Swapping side chains on a minibinder for a PemK/MazF family toxin

The target was a type II toxin-antitoxin system PemK/MazF family toxin.

Target sequence: MNAFTDDIDSNGETAPGRYGPAATTEADPREVGRVRTEYSPAHDGDPDPGEIVWTWVPYEEADGRGKDRPVLVVAREAAGTVLAVQLSSRRHDGDREWVPIGSGPWDRSGRDSWVDVDRVLRLHDAGMRREACALDRMRFDLVRQRLRERYGWT

Starting binder sequence: SRKEIIEEKIKITKKAIKAVERLMDALEDGPAAFFEMGLRLGKTAEEVKEMLANPNLEEDMQAEKLRLKAILYALEEELAQ

Predicted complex (target, then binder):
Amino acid sequence: MNAFTDDIDSNGETAPGRYGPAATTEADPREVGRVRTEYSPAHDGDPDPGEIVWTWVPYEEADGRGKDRPVLVVAREAAGTVLAVQLSSRRHDGDREWVPIGSGPWDRSGRDSWVDVDRVLRLHDAGMRREACALDRMRFDLVRQRLRERYGWT
Amino acid sequence: SRKEIIEEKIKITKKAIKAVERLMDALEDGPAAFFEMGLRLGKTAEEVKEMLANPNLEEDMQAEKLRLKAILYALEEELAQ
Repeated sequence: MNAFTDDIDSNGETAPGRYGPAATTEADPREVGRVRTEYSPAHDGDPDPGEIVWTWVPYEEADGRGKDRPVLVVAREAAGTVLAVQLSSRRHDGDREWVPIGSGPWDRSGRDSWVDVDRVLRLHDAGMRREACALDRMRFDLVRQRLRERYGWT
Repeated sequence: SRKEIIEEKIKITKKAIKAVERLMDALEDGPAAFFEMGLRLGKTAEEVKEMLANPNLEEDMQAEKLRLKAILYALEEELAQ
């Protein structure tokens, strides 16, 4: 057991979505086909656009490293997976690939957050931790507009 | 060739952007994580200590990332011609 803190979420459990068939992967948003992006965060059933969930987000280098992070569900795929964009509490002012979304319950420190619209993740239901957390419709619609402009999603 | 030179510069620039991003991610977890990531990226202990002593470190890293992205976009535009 060599990397306890790297593998363990805030509750002391292995971060969901790190390993196995439910592992988080990177998606090519220009090749995903038709997706459902209608704002519909629900706290029961399947995760839907507007919900914020936690998953292992691998680094882009694909070197086995990564971090358990909140991600915003932005689309539902026909196969039952979801597409999501990661949140960060680092300041990304001036970076056109990051959309500011302000603060909310996903950050206990109350820091402002940004979402990365340049990198789309694919998640499985078994590869996420849900905390009954959602972005409001108005802020979600700003993110959806940016994804629509960037990738042609409807 | 010209195309190969531009492609190599793009590769180097992307690698530099990723290194800055990894340092910024590590800083989120605190100075010990930043120090370890700095060493992993090939910096000396002295270099990382000097960076951590900079009160504007986060702002400076964000500015560096934006500068590198501007270079990348210009190279990508040049390659498309």

Every structure and effect described here came from computer predictions of the interface, not from measurements.

1. Due to p.Tyr73Phe, the binder's predicted interaction with the toxin was undermined. Tyr73, on binder helix 4, had rested against target Arg96 and hydrogen-bonded to target Glu97. Phenylalanine keeps the ring but lacks the hydroxyl, so losing that bond with nothing in return may have been the cost, though the mutant could not be placed reliably. The starting design remained the incumbent, the best so far.

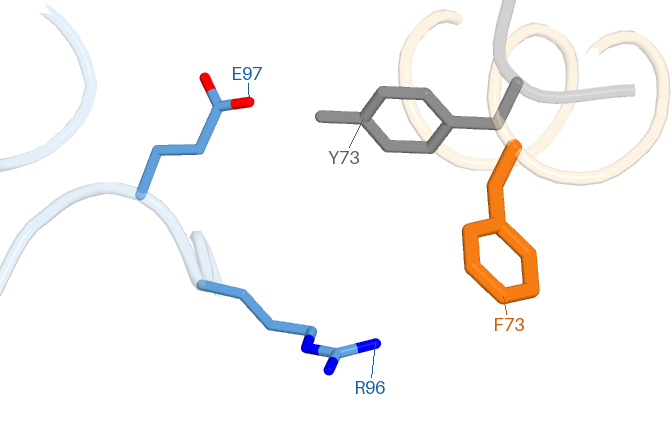
The p.Tyr73Phe swap beside target Arg96 and Glu97, with the old side chain gray, the new one orange and target residues blue. Throughout, dashed lines are the polar contacts of just the one model drawn; the text goes by what most predictions agree on, which may be fewer bonds.

2. Judged against the incumbent, p.Leu66Val conferred essentially no change in predicted binding. Leu66, on helix 4, had lain against target Gly94 and Asp95, while the shorter valine only grazed target Asp93. Binder Gln62 lost its hydrogen bond to the Asp93 backbone. Perhaps in compensation, binder Glu28 gained a salt bridge to target Arg90, and binder Tyr73 gained hydrogen bonds to target Asp95 and the Arg96 backbone. The swap was not kept.

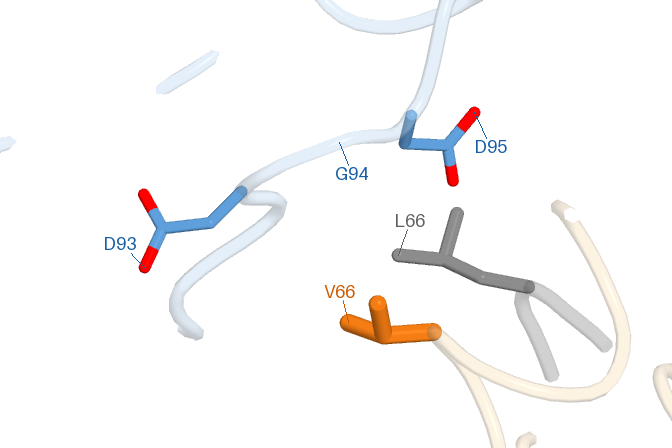
The p.Leu66Val swap with target Asp93, Gly94 and Asp95.

3. My reading of the prediction was that p.Asp25Thr weakened binding. Asp25, on binder helix 1, had formed salt bridges with target Arg69 and Arg90. No dependable pose emerged for the mutant, but a neutral threonine cannot replace those charge pairs, which probably mattered. Asp25 stayed.

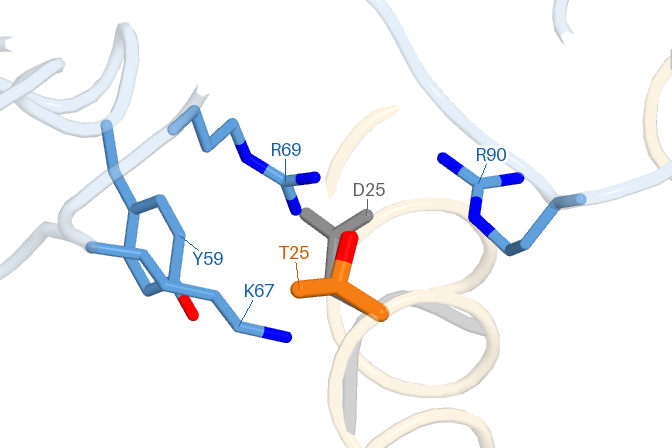
The p.Asp25Thr swap laid onto the earlier pose, with target Tyr59, Lys67, Arg69 and Arg90.

4. Put simply, p.Asp25Arg was predicted to make the binder stick less tightly. The swap put a positive charge where an acid had paired with target Arg69 and Arg90. Its new contacts were uncertain. Repulsion was plausible, although loss of the acid alone would account for both this result and the threonine one. The incumbent stood.

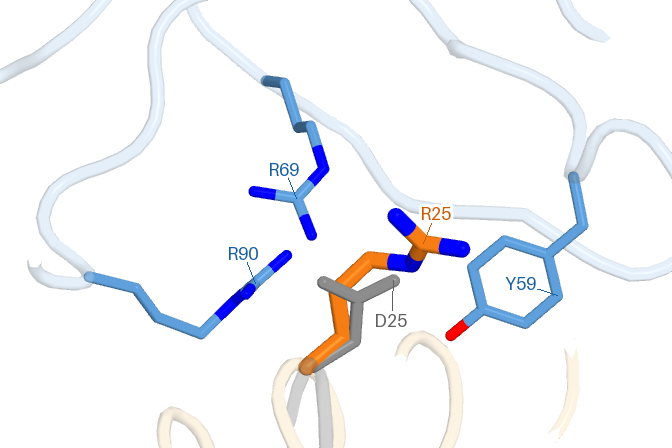
The p.Asp25Arg swap laid onto the earlier pose, with target Tyr59, Arg69 and Arg90.

5. With p.Lys65Ile/p.Tyr73Asn, the modelled interaction was undermined. On helix 4, Lys65 had hydrogen-bonded to target His92 and paired with target Asp95, despite lying near the target's positive Arg90. Isoleucine can make neither bond, and asparagine lacks the ring that Tyr73 had set against target Arg96. The mutant had no trustworthy pose, and the blame could not be divided. Both swaps were dropped.

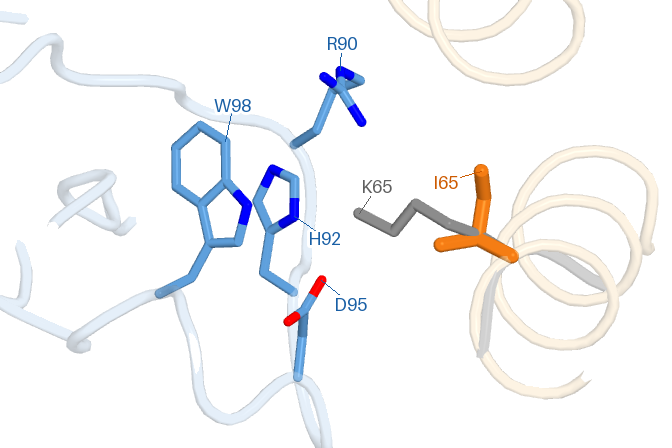
The p.Lys65Ile swap laid onto the earlier pose, with target Arg90, His92, Asp95 and Trp98.

6. Compared with the incumbent, p.Glu58Lys conferred diminished predicted binding. Glu58, on helix 4, had only brushed target Arg90 and Arg91, and the mutant's placement was unclear, so direct contacts did not explain the result. Charges act over a distance, however, and a lysine may have been unwelcome near those arginines. Glu58 was retained.

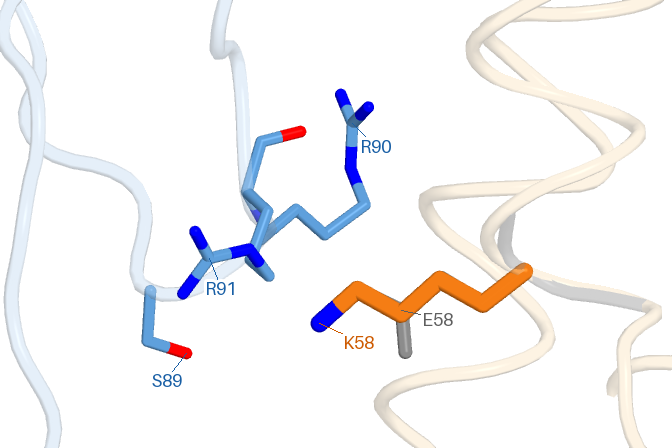
The p.Glu58Lys swap laid onto the earlier pose, with target Ser89, Arg90 and Arg91.

7. My guess from the modelling was that p.Met24Glu/p.Tyr73Arg left binding about unchanged. On helix 1, Glu24 preserved methionine's contact with target Arg90 and added a salt bridge to it. Binder Arg73 still lay against target Arg96, now a like charge, but lacked the hydrogen bond to target Glu97. Elsewhere, binder Asp25 gained a backbone hydrogen bond with target Lys67, binder Glu28 paired with target Arg90, and binder Lys65 lost its bonds to target His92 and Asp95. Gains and losses may have cancelled, and neither swap was kept.

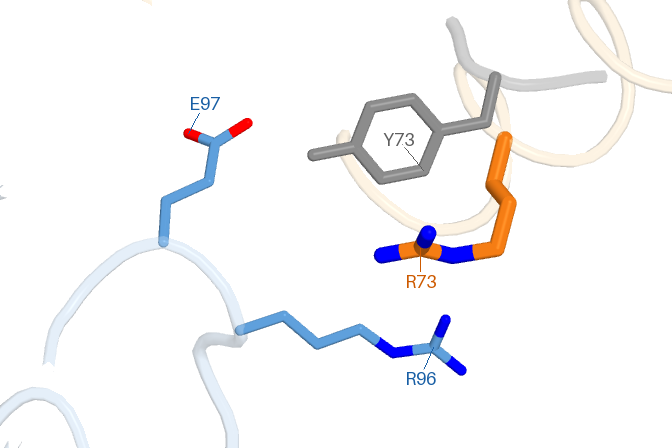
The p.Tyr73Arg swap with target Arg96 and Glu97.

8. In short, p.Arg22Met/p.Tyr73Trp loosened the binder's predicted hold. Arg22, on helix 1, had leaned on target Tyr59 and Glu61 and formed a salt bridge with the latter. Methionine removed that charge, while tryptophan replaced the tyrosine bonded to target Glu97 with a bulkier ring. Either could have been responsible, and there was no reliable pose to inspect. Both were set aside.

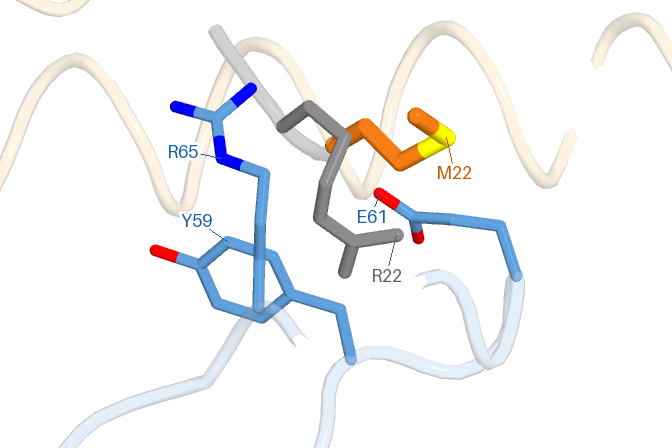
The p.Arg22Met swap with target Tyr59, Glu61 and Arg65.

9. Due to p.Lys18Ile, the computed interaction was reinforced. Lys18, on helix 1, had both touched target Glu60 and formed a salt bridge with it. Isoleucine kept the packing, and binder Arg22 took over the salt bridge. A nonpolar side chain may have fitted the glutamate's carbon stem well while a neighbour dealt with its charge. This mutant became the incumbent.

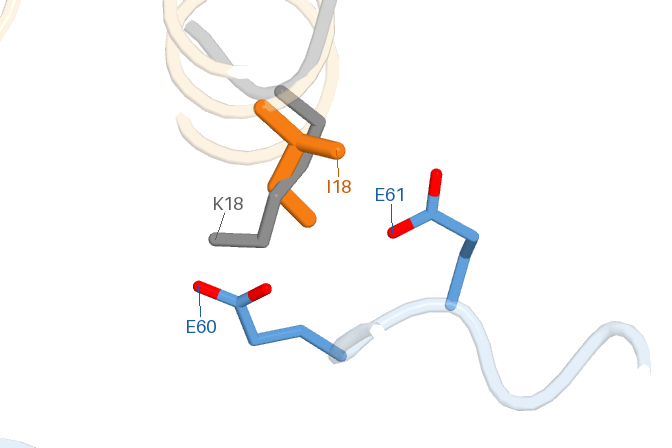
The p.Lys18Ile swap with target Glu60 and Glu61.

10. Judged against the new incumbent, p.Asp29Arg conferred greatly diminished predicted binding. Asp29, on helix 1, had formed a salt bridge with Lys67 on a target strand. Arginine would remove that attraction and bring positive charges together, a likely explanation, although the mutant's pose was unresolved. The swap was discarded.

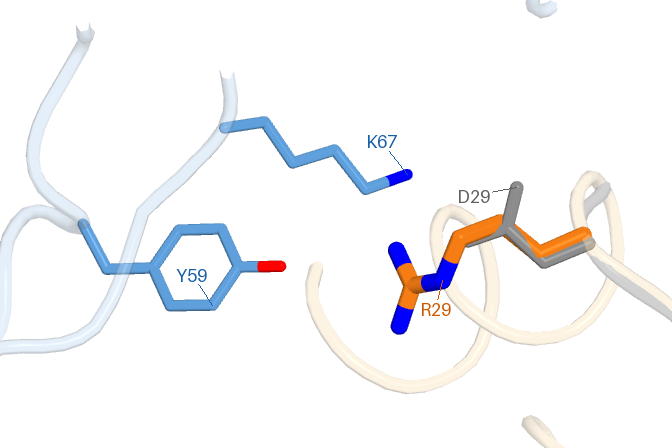
The p.Asp29Arg swap laid onto the earlier pose, with target Tyr59 and Lys67.

11. I took the prediction for p.Asp29Gln to mean much weaker binding. Glutamine is polar but neutral, so it would neither repel target Lys67 nor form a salt bridge with it. Again the contacts could not be trusted, but the result suggested that losing the aspartate was costly even without a charge reversal. Asp29 stayed.

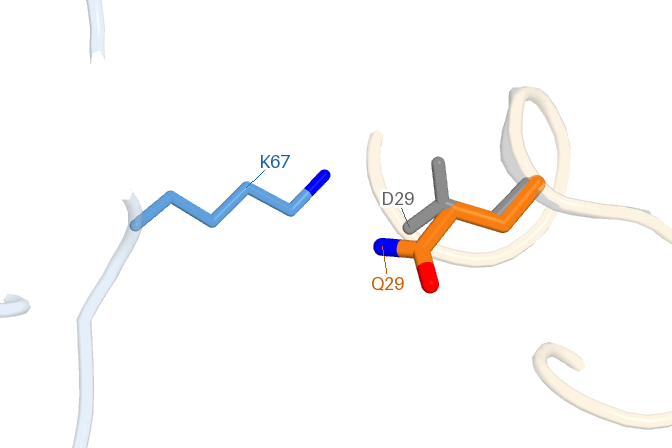
The p.Asp29Gln swap laid onto the earlier pose, with target Lys67.

12. Put simply, p.Arg40Glu left the binder predicted to stick about as before. Arg40, on helix 2, had pressed against the like-charged target Arg65. Glutamate formed a salt bridge there but sat near the target's acidic Asp63. Binder Arg22 switched from target Glu60 to Asp63 and came close to target Arg65, while binder Asp25 gained a hydrogen bond to target Tyr59 and lost its bridge to target Arg90. On this loop of mixed charges, one mismatch seemed to replace another. The incumbent stood.

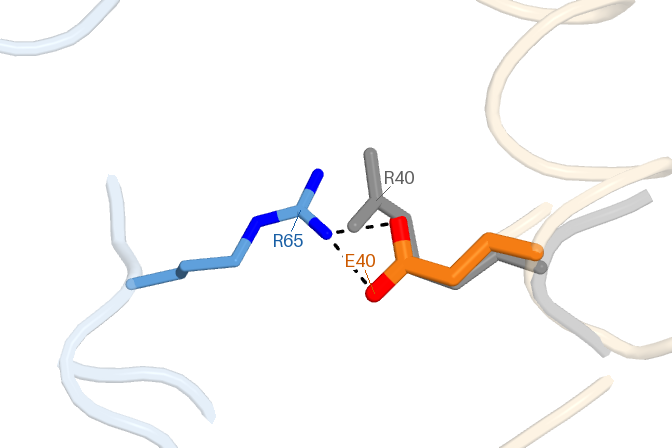
The p.Arg40Glu swap with target Arg65.

13. Owing to p.Asp29Trp, the modelled interaction was severely undermined. A large aromatic group replaced the acid that had paired with target Lys67, and no convincing pose was found. Positive, neutral polar and aromatic replacements had now all fared badly, pointing to the missing aspartate as the common cause. The swap was dropped.

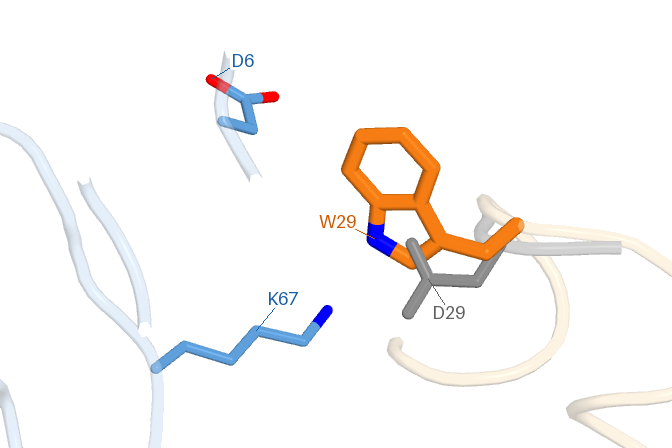
The p.Asp29Trp swap laid onto the earlier pose, with target Asp6 and Lys67.

14. Relative to the incumbent, p.Arg22Phe conferred far weaker predicted binding. Binder Arg22 had rested on target Tyr59 and Glu61 while pairing with target Glu60. Phenylalanine offers a flat packing surface but no charge, so this acidic loop probably needed more than packing. The new contacts were uncertain, and Arg22 was retained.

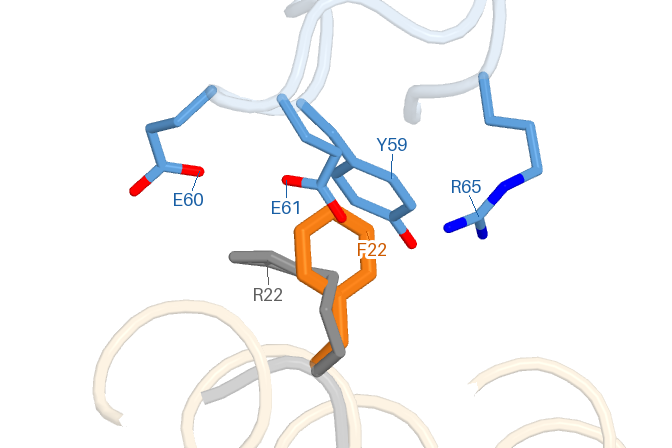
The p.Arg22Phe swap laid onto the earlier pose, with target Tyr59, Glu60, Glu61 and Arg65.

15. My reading of the model was that p.Met37Val/p.Leu41Lys strengthened binding. Both positions lay on helix 2. Met37 had skimmed target Arg65, whereas Val37 made no lasting target contact. Leu41 had made none either, but Lys41 reached target Glu61 in a salt bridge. Binder Ile18 also settled against Glu61, binder Arg22 traded target Glu60 for Asp63, and binder Glu21 came near the like-charged target Asp95. The lysine's bridge was a plausible contributor, but neither swap was tested alone. Both entered the incumbent.

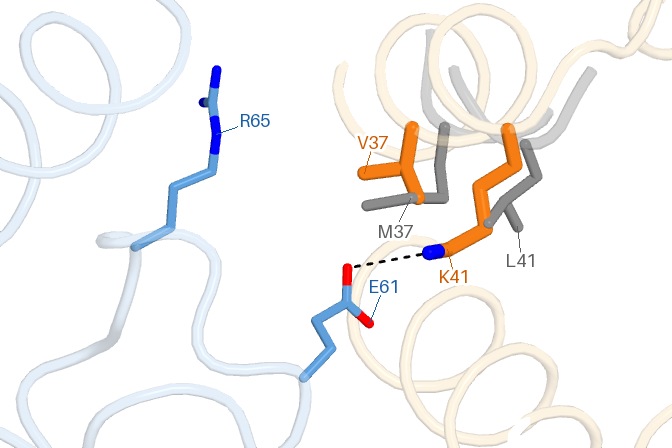
The p.Met37Val/p.Leu41Lys swaps with target Glu61 and Arg65.

16. In plain terms, p.Asp25Pro was predicted to make the binder stick far less tightly. In the incumbent, Asp25 had paired with target Arg69. Proline removed the acid, as threonine and arginine had, and may also have distorted helix 1 because it cannot donate a backbone hydrogen bond. No reliable pose was available to confirm this, and the swap was rejected.

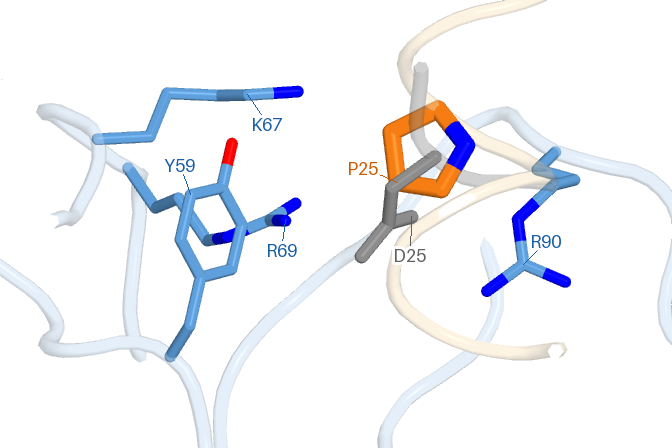
The p.Asp25Pro swap laid onto the earlier pose, with target Tyr59, Lys67, Arg69 and Arg90.

17. With p.Glu28Phe, the predicted interaction was reinforced. Glu28, on helix 1, had hydrogen-bonded to target Ser89 and rested against target Arg90, but no longer showed its starting salt bridges to target Lys67 and Arg69. Phenylalanine lay against both Ser89 and Arg90. Covering this loop with a broad ring was apparently worth more than the lost hydrogen bond. The mutant became the incumbent.

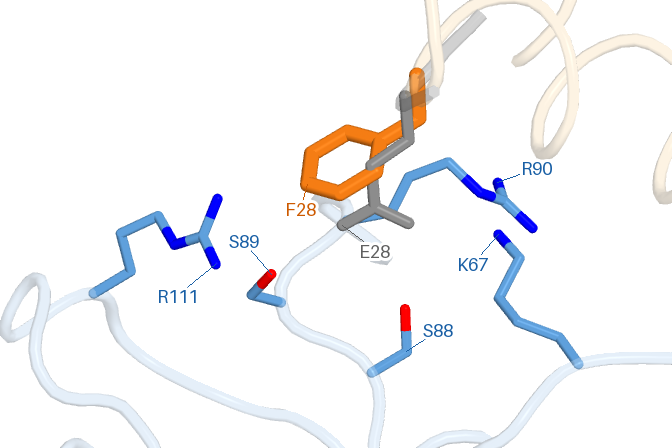
The p.Glu28Phe swap with target Lys67, Ser88, Ser89, Arg90 and Arg111.

18. Judged against that incumbent, p.Glu21Asp conferred little change in computed binding. On helix 1, the shorter acid preserved the salt bridge to target Arg90 and no longer sat close to the target's negative Asp95. However, binder Asp25 lost its own bridge to Arg90, and binder Lys65 stopped packing against Asp95. These shifts may have balanced out, and Glu21 stayed.

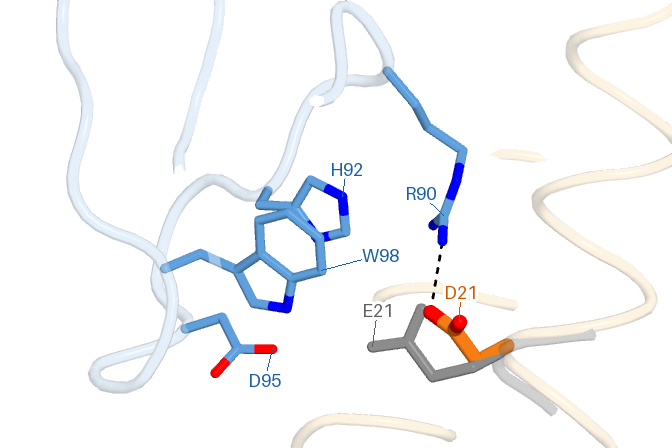
The p.Glu21Asp swap with target Arg90, His92, Asp95 and Trp98.

The best design overall was mutant 17, carrying p.Lys18Ile/p.Glu28Phe/p.Met37Val/p.Leu41Lys. Its predicted binding was far better than the starting design's, and its interface was modelled with confidence.

Final binder sequence: SRKEIIEEKIKITKKAIIAVERLMDALFDGPAAFFEVGLRKGKTAEEVKEMLANPNLEEDMQAEKLRLKAILYALEEELAQ

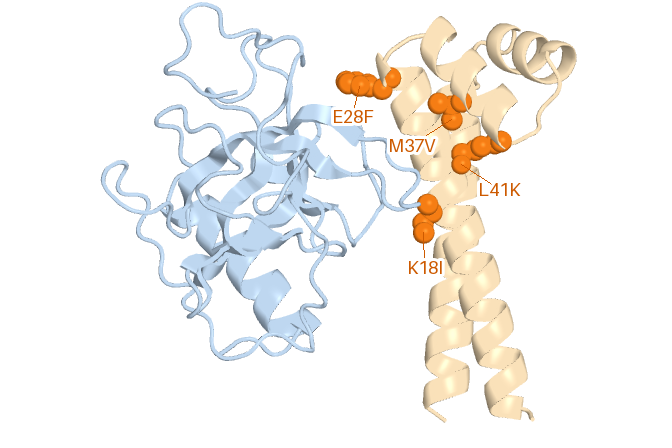
The whole final complex, with the target pale blue, the binder pale orange and the side chains that differ from the start as orange spheres.

The predictions favored a binder whose helix 1 presented acids to the target's basic patch: Asp29 to Lys67, Asp25 to Lys67, Arg69 and Arg90, and either glutamate or aspartate at position 21 to Arg90. Facing the target's acidic loop, they favored positive side chains, with binder Arg22 pairing with Glu61 and Asp63, and binder Lys41, introduced alongside Val37, pairing with Glu61. Nonpolar packing suited the positions beside these charge pairs, with binder Ile18 on target Glu60 and Glu61, and binder Phe28 on target Ser89 and Arg90.

On helix 4, the favored design held the target loop from His92 to Glu97 through polar bonds from Gln62, Lys65, Lys69 and Tyr73. Binder position 66 tolerated valine, and position 40 on helix 2 accepted either charge. Above all, the predictions argued against replacing binder Asp25, Asp29 or Arg22 with side chains lacking their charge. They also disfavored lysine at binder position 58 and simply removing the hydroxyl from Tyr73.